The site on this Rhodospirillales glutaredoxin domain-containing protein posed a problem of mixed chemistry. Aromatic and aliphatic side chains lay among charged ones, on helices and the loops between them, so a binder had to cover greasy surface without stranding polar groups. The partner was a minibinder of 83 residues. All structures and binding effects described here were computed, and none was measured in a laboratory.

Target sequence: MLVELYARKDCVFCGKVRAWFARHQIPYIEHTVSGVDDFARMQERLPGARSIPQVVIDDHLIGGLDTLLRYEGPLLERLKGPTPPLDAAPAASPSS

Starting binder sequence: MSFEEALIRELGKILPEDLVRFIIEVLMNDDDDDNFLEKVVEEAAVRFSEEDLRRLRKYAPEIIRIFEEYNTEFWLAEERRRR

The two are predicted to dock like this:
């Protein structure tokens, strides 16, 4: 599962999204949008994106802070799910 | 009438305008606090009905979306001016 955030400097909503990811311990890759050309490149990849921030999960546009608030429960289930702890054991060598 | 004040008036049709102003002020705070909605609801519960608070939770994402788009358009306009 790959989580990506499109964000810009000096953006209060971007900061709130980062805080949400940090509080829920969700790893993500951040793409810095630094101007008009960067924004156009983001829209080329994500035609539905009209604003910053934007969250992408497995190449699907999820949305911004509004989406995180509206769909927090289902998103957390998807991102954290009832799975065994990731580091419950070291990667076991195959018993051969 | 400014864009922000026009929006507050429109949202005031479904929420008390004071409550709309309060959540907008909290949203525009630069403190990187993702728990802002719960803080607004807790503080507002002293003055506003449970129905108003339920409506706030329902419409908060739309308020945020509108301001995300507004802030982005403003920022892009500033970036174009710098070119």
């Amino acid at each position: 599962m790959l989580v990506e955030l499109y964000a810009r400097k000096d953006c209060v909503f971007c900061g709130k999204v980062r805080a949400w990811f940090a509080r829920h311990q969700i790893p993500y890759i951040e793409h810095t949008v630094s101007g008009v050309d960067d924004f156009a490149r983001m829209q080329e990849r994500l035609p539905g994106a009209r604003s910053i921030p934007q969250v992408v999960i497995d190449d699907h546009l999820i949305g911004g802070l509004d989406t995180l608030l509206r769909y927090e429960g289902p998103l957390l289930e998807r991102l954290k799910g009832p799975t065994p702890p990731l580091d419950a054991a070291p990667a076991a060598s195959p018993s051969s | 009438m400014s864009f922000e004040e026009a929006l507050i008036r429109e949202l005031g049709k479904i929420l008390p305008e004071d409550l709309v102003r309060f959540i907008i002020e909290v949203l525009m705070n630069d403190d990187d606090d993702d728990n802002f909605l719960e803080k607004v609801v807790e503080e507002a519960a002293v003055r506003f009905s449970e129905e108003d608070l339920r409506r706030l939770r329902k419409y908060a994402p739309e308020i945020i979306r509108i301001f995300e788009e507004y802030n982005t358009e403003f920022w892009l306009a500033e970036e174009r001016r710098r070119r």

In the starting model, the binder's fourth helix ran past target Leu69, Leu65, Phe13 and Phe39, while an acidic binder loop lay along the target helix bearing Lys16 and Arg23. Every swap was made in the binder, on the running best, which was at first the starting design.

The first design carried Leu27Met and Arg80Lys, and its computed affinity was on par with the running best. Methionine lay against target Phe13 as leucine had, one flexible hydrophobic group replacing another. Lys80 settled onto target Val36, which arginine had only grazed, and binder Asn71 reached target Phe13, without evident benefit.

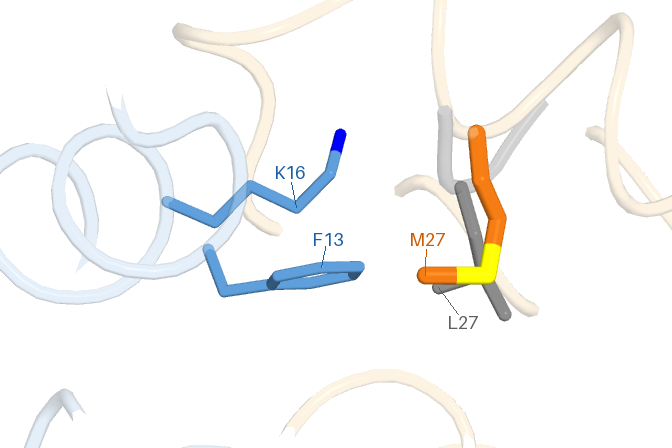
Leu27Met near target Phe13 and Lys16, with the old side chain gray, the new one orange and target residues blue. Only one of the repeated predictions is pictured each time, with dashes for its possible hydrogen bonds; only those that persist from model to model count as bonds in the text.

The Asp33Glu and Leu76Phe variant was likely to bind far less avidly than the running best. Glu33 only skimmed target Lys16 and Ala19, and Phe76 met the same target residues as leucine, Val36 and Phe39. A rigid ring may have fitted there poorly, but the contacts did not explain the loss.

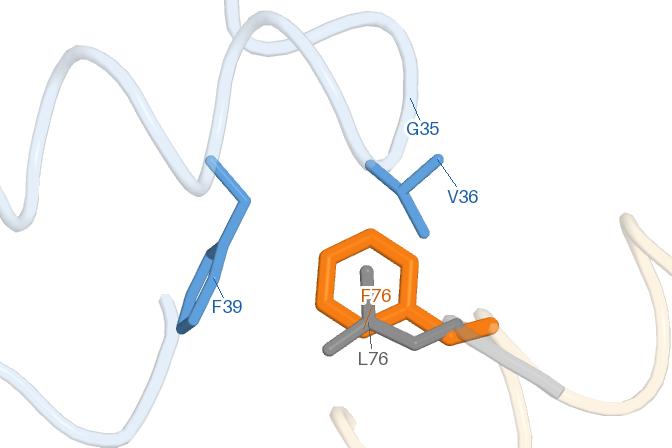
Leu76Phe beside target Gly35, Val36 and Phe39.

With Asn29Lys and Phe36Pro, the predicted complex was about as tight as before. Lys29 lost asparagine's faint touch on the target. Pro36, in the third helix, kept contact with target Lys16 and traded Leu65 for Leu69, while binder Asp33 gained a salt bridge to target Lys16. A large aromatic group seemed dispensable at position 36.

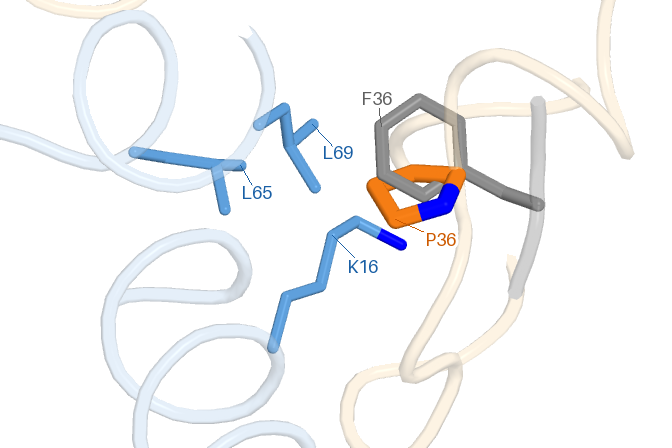
Phe36Pro with target Lys16, Leu65 and Leu69.

Carrying Asp32Val, Asp34Leu and Ile64Ser, the binder was expected to attach much less firmly. Val32 left target Gly15 for a backbone hydrogen bond with Lys16. Leu34 gave up aspartate's salt bridge to target Arg23, which binder Asp33 took over, and lay against target Trp20, Leu65 and Leu69. Ser64 hydrogen-bonded to the backbone of target Asp66 but lost isoleucine's contact with Phe13 and Leu65. Both the rearranged loop and the lost hydrophobic cover were plausible causes.

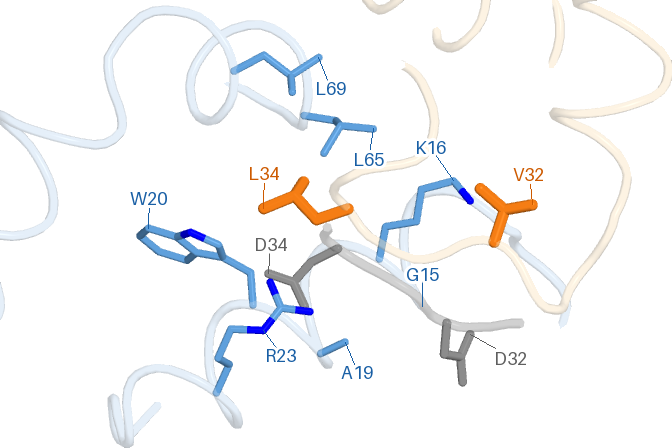
Asp34Leu and Asp32Val among target Gly15, Lys16, Ala19, Trp20, Arg23, Leu65 and Leu69.

Asn29Ala, Glu69Asp and Leu76Glu together severely undermined the modelled interaction, and no reliable pose emerged. Binder Asn29 and Glu69 had been marginal to the interface, whereas Leu76 had rested on target Val36 and Phe39. A carboxylate is costly to bury against such groups, making Leu76Glu the leading suspect.

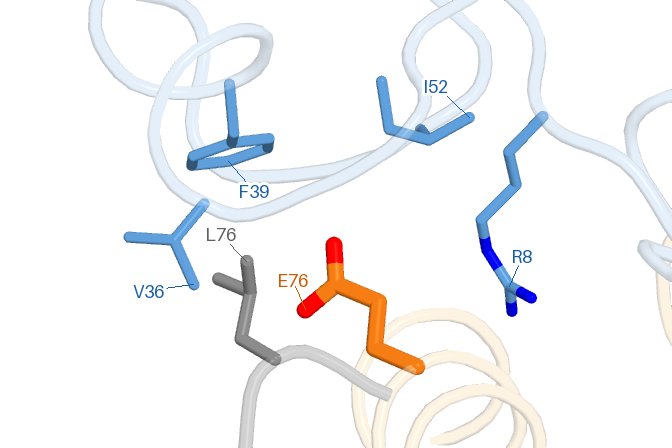
Leu76Glu laid onto the earlier design's pose, near target Val36 and Phe39.

In silico, the affinity of the Trp75Gln and Glu79Asn variant declined steeply. Tryptophan had spread across target Arg8, Val33, Ser34 and Gly35. Glutamine kept only Arg8 of these, hydrogen-bonding to it and to the backbone of target Asp10, while Asn79 bonded to the backbone of target Ser34. The new polar links apparently could not replace a broad ring.

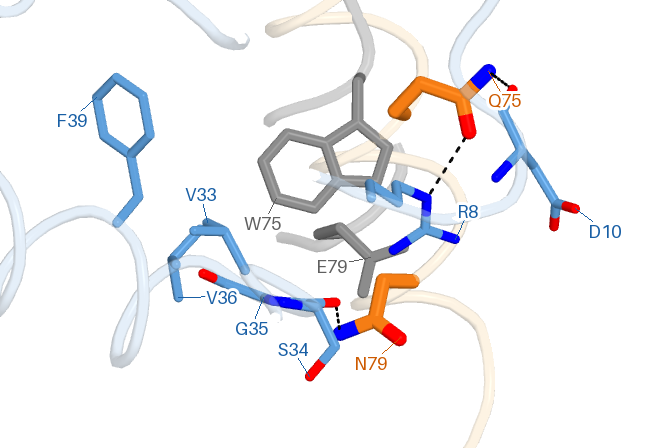
Trp75Gln and Glu79Asn near target Arg8, Asp10, Val33, Ser34 and Gly35.

The design with Pro16Ser, Lys58Arg and Pro61Val was likely to bind about as well as the running best. Binder positions 16 and 58 made no lasting contact before or after. Val61 retained target Arg70 and exchanged Leu69 for Asp66, seemingly an even trade. None of the swaps so far was kept.

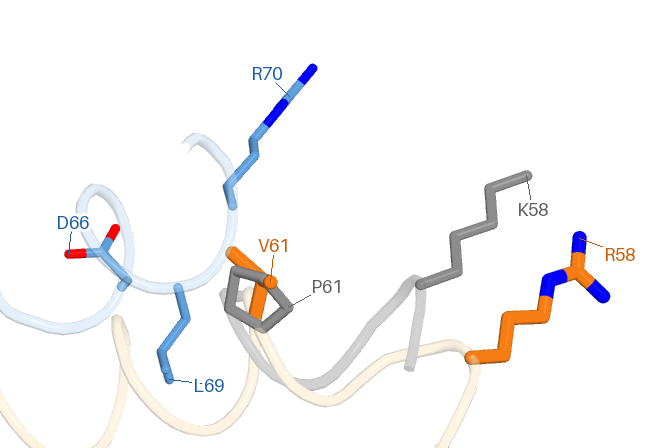
Pro61Val and Lys58Arg, shown with target Asp66, Leu69 and Arg70.

The complex bearing Ile64Ser and Glu68Pro was predicted to be far looser, and the binder could not be placed with confidence. Ile64 had covered target Phe13 and Leu65, and Glu68 had hydrogen-bonded to the Leu65 backbone. Serine offered little hydrophobic surface, while proline could not make that bond and may have bent the fourth helix.

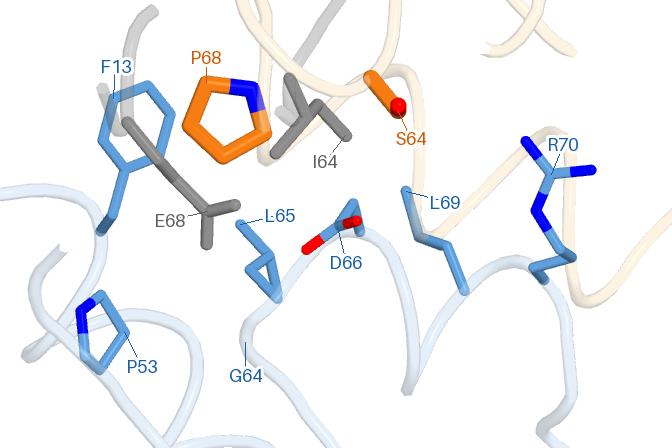
Glu68Pro and Ile64Ser laid onto the earlier design's pose, near target Phe13, Gly64, Leu65 and Asp66.

Carrying Leu27Ile and Pro61Val, the binder was predicted to attach more firmly, and this design became the running best. Ile27 stayed on target Phe13 and added a backbone hydrogen bond with Lys16, while Val61 again met target Asp66 and Arg70. Binder Asp31 reached target Val12, binder Asp33 bonded through its backbone to target Lys16, and binder Glu68 gained a bond to the target Asp66 backbone. Since Pro61Val had appeared in a neutral design, Leu27Ile may have helped seat the loop, though it was never tested alone.

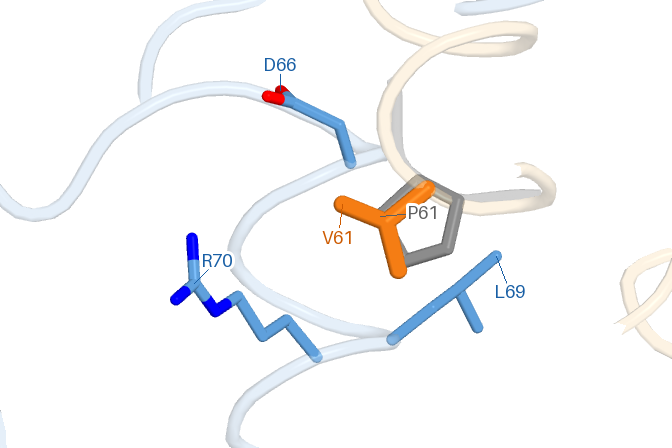
Pro61Val against target Asp66, Leu69 and Arg70.

Ile64Arg and Arg83Asn greatly weakened the computed interaction. Arg64 stayed beside target Asp66 but slid from Leu65 to Leu69, and Asn83 lost the salt bridge to target Asp37. Binder Ile27, Met28 and Asp31 also lost contacts. Although arginine offered a charge complementary to target Asp66, it was probably a poor substitute for a compact hydrophobic group.

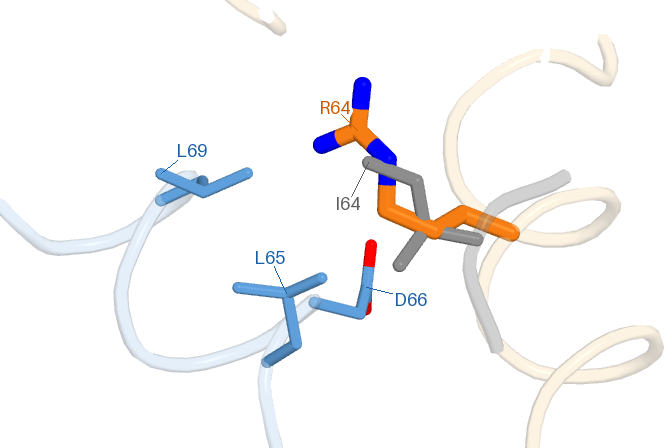
Ile64Arg with target Leu65, Asp66 and Leu69.

The modelled affinity of the Ile27Ser, Phe36Ile and Glu68Arg variant fell sharply, leaving no trustworthy pose. Serine removed hydrophobic bulk beside target Phe13, and isoleucine reshaped a position touching target Lys16, Leu65 and Leu69. Glu68 had bonded to the backbone at the start of the target's Leu65 helix, where exposed amide groups suit a carboxylate. Arginine could not accept those bonds, which may have outweighed any attraction to target Asp66.

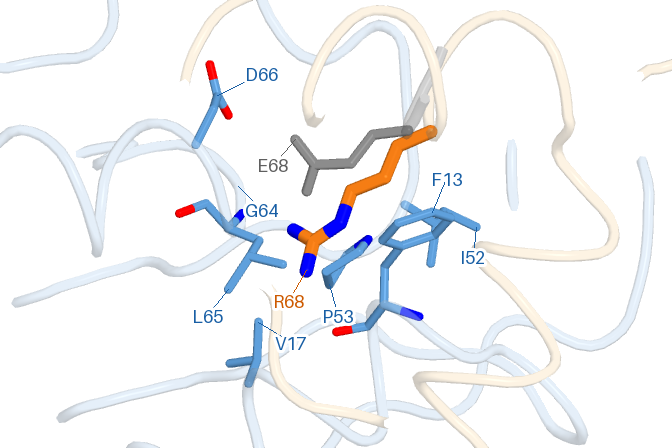
Glu68Arg laid onto the earlier design's pose, near target Phe13, Gly64, Leu65 and Asp66.

A design with Ile27Leu, Phe36Met and Glu68Leu was likely to bind much less avidly. Met36 preserved phenylalanine's contacts, but Leu27 came off target Phe13, and binder Asp31 and Asp33 lost their backbone bonds with target Lys16. Leu68 still lay against target Phe13 and Leu65, yet formed no hydrogen bonds, suggesting that filling this space was not enough.

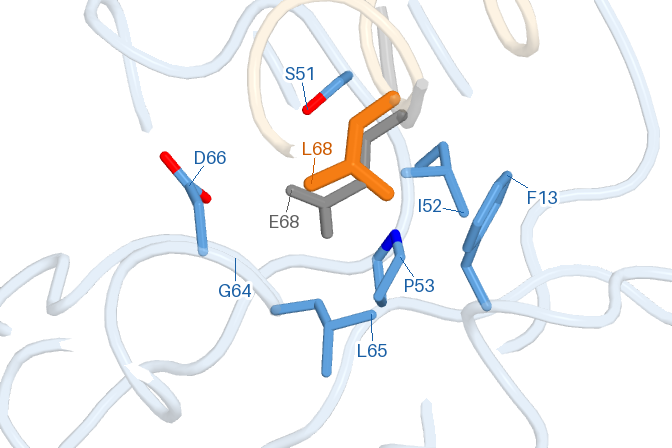
Glu68Leu among target Phe13, Pro53, Gly64, Leu65 and Asp66.

With Asp31Met and Glu69Trp, the complex was likely no different in strength from that of the running best, and the swaps were not kept. Met31 retained target Val12 and the backbone bond with Lys16, and also reached Gly15. A bond between backbones can survive a change of side chain. Trp69 forfeited a salt bridge to target Arg50 and only brushed the surface, so that bridge appeared expendable.

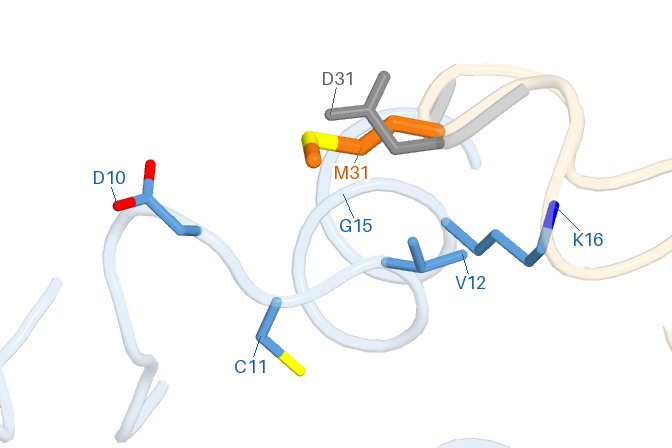
Asp31Met beside target Val12, Gly15 and Lys16.

Carrying Leu37Tyr, Ile64Asn and Trp75Tyr, the binder was expected to hold far less firmly. Tyr37 made fuller contact with target Leu69, and Asn64 added a bond to the target Asp66 backbone but put a polar amide against Leu65. Tyr75 kept target Arg8 and Gly35, bonding to the latter's backbone, while losing Val33, Ser34 and Ile52. The binder's loop also lost bonds to target Lys16. Once more, added hydrogen bonds seemed not to repay lost hydrophobic cover.

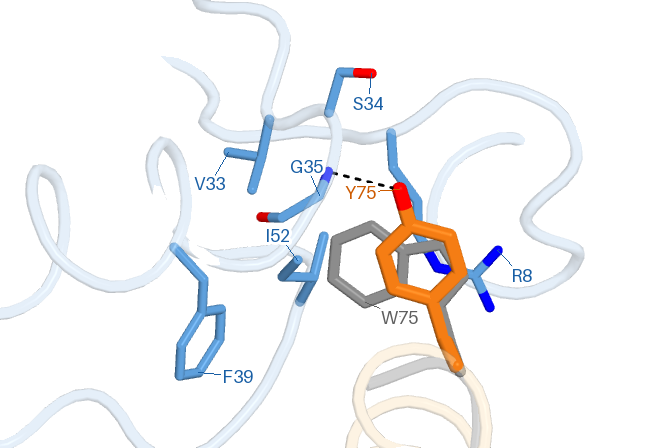
Trp75Tyr with target Arg8, Val33, Ser34, Gly35 and Ile52.

Phe36Pro, Lys58Arg and Arg83Gln reinforced the predicted interaction, giving a new running best. Pro36 touched target Lys16 and Leu69 but released Leu65. Binder Asp33 again formed a salt bridge to target Lys16, and binder Leu37 closed onto target Leu69. Arg58 remained off the interface, and Gln83 lost the bridge to target Asp37, evidently an affordable loss. Proline may have organized the start of the third helix, but it had also appeared in a neutral design, so the credit belonged to the combination.

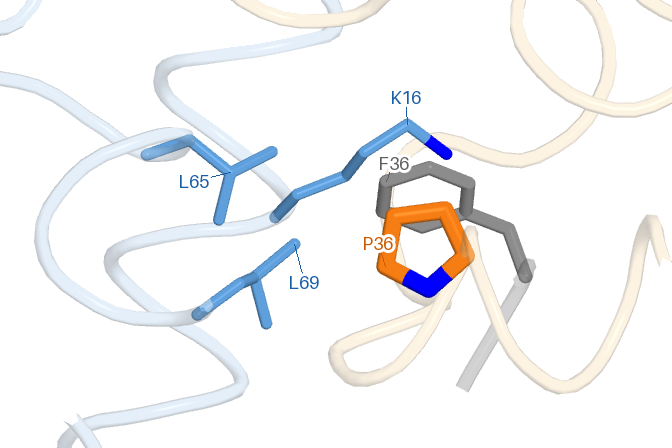
Phe36Pro near target Lys16, Leu65 and Leu69.

In silico, the Asp31Phe and Glu68Arg variant's affinity dropped far below the running best, with no dependable pose. Phenylalanine may have crowded target Val12, although methionine had been accommodated there. The loss of Glu68's bonds to the backbone of target Leu65 and Asp66 was the likelier cause, given the earlier designs that lacked them.

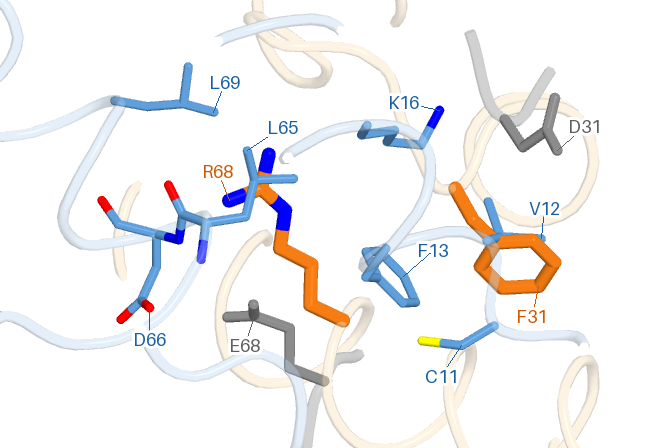
Glu68Arg and Asp31Phe laid onto the earlier design's pose, near target Val12, Phe13, Lys16, Leu65 and Asp66.

The Thr72Ala and Trp75Ser variant was likely to bind far less avidly, and its placement was uncertain. Thr72 had touched target Phe39 and Ser51 and hydrogen-bonded to the Ile52 backbone. Alanine lacked the hydroxyl for that bond, and serine could hardly span tryptophan's footprint from target Arg8 to Ile52. Together they probably hollowed out this end of the interface.

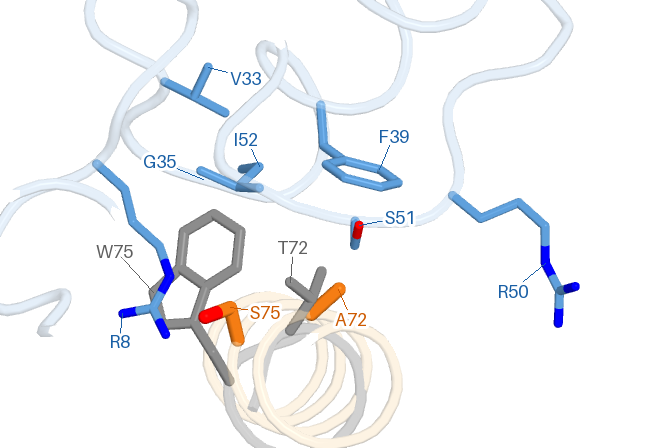
Trp75Ser and Thr72Ala laid onto the earlier design's pose, near target Arg8, Val33, Phe39, Ser51 and Ile52.

The complex bearing Asn35Arg and Val61Phe was likely tighter, and this design became the running best. Phe61 left target Asp66 and lay on Leu69 and Arg70, good partners for an aromatic ring. Arg35, replacing an asparagine that had grazed target Leu69, rested against target Arg23 despite their like charges, and binder Asp33 lost its salt bridge. The larger ring offered the simpler explanation, though neither swap was isolated.

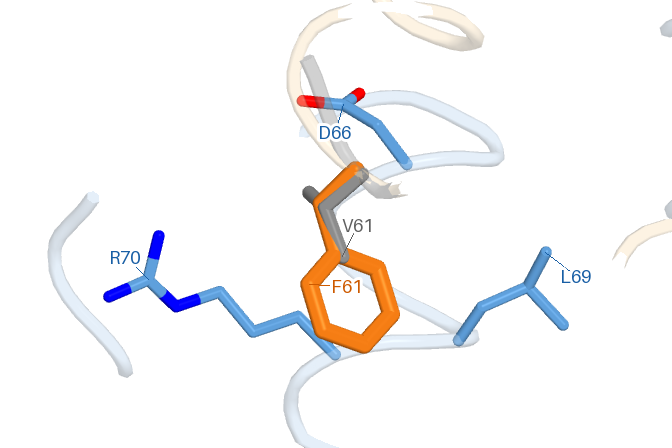
Val61Phe with target Asp66, Leu69 and Arg70.

Carrying Asp33His, Ile64Val and Phe67Leu, the binder was predicted to attach much less firmly. His33 pressed on target Gly15 and Lys16, which aspartate had hardly engaged. Binder Ile27 and Asp30 lost backbone bonds with that lysine, although Asp30 gained a salt bridge to it. Val64 kept target Leu65 and Asp66, and Leu67 kept target Phe13, each with a smaller side chain. Thinner packing or the disturbed loop could have been responsible.

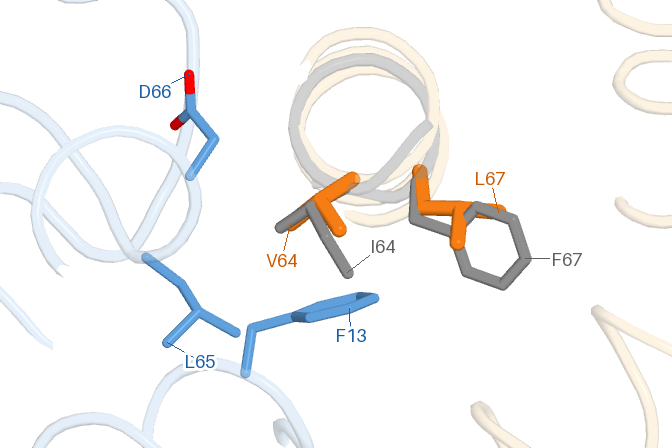
Ile64Val and Phe67Leu beside target Phe13, Leu65 and Asp66.

The best design overall was the one that introduced Asn35Arg and Val61Phe. Relative to the start it carried Leu27Ile, Asn35Arg, Phe36Pro, Lys58Arg, Pro61Phe and Arg83Gln, and it was predicted to bind far more strongly, with a confidently modelled interface.

Final binder sequence: MSFEEALIRELGKILPEDLVRFIIEVIMNDDDDDRPLEKVVEEAAVRFSEEDLRRLRRYAFEIIRIFEEYNTEFWLAEERRRQ

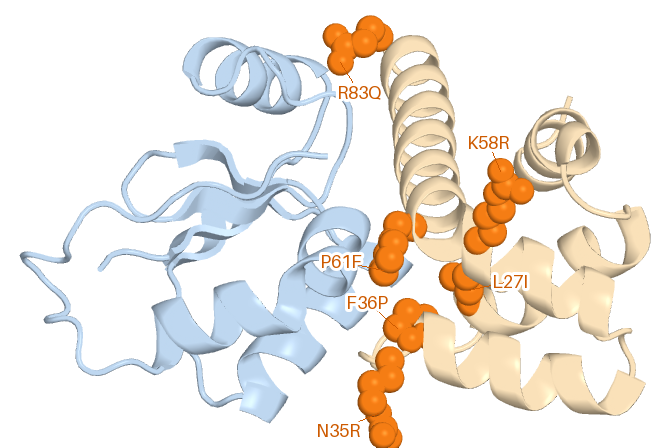
The whole final complex, with the target pale blue, the binder pale orange and side chains that differ from the start as orange spheres.

The predictions favored a binder anchored by its fourth helix: Ile64 against target Leu65, Glu68 bonded to the backbone of target Leu65 and Asp66, Trp75 spread from target Arg8 to Ile52, and Leu76 on target Val36 and Phe39. Every design that altered one of these fared much worse, though always with other swaps present. More tentatively, they favored Thr72 for the target Ile52 backbone, Phe67 for target Phe13, and an aromatic residue at binder position 61 for target Leu69 and Arg70. Elsewhere they favored Ile27 on target Phe13, tolerated or preferred Pro36, and supported a largely acidic loop offering backbone bonds to target Lys16 and Asp34 to target Arg23. The binder's salt bridges to target Arg50 and Asp37 appeared optional. The changes to avoid were shrinking the hydrophobic anchors, making them polar to gain a hydrogen bond or charge pair, and removing the carboxylate at binder position 68.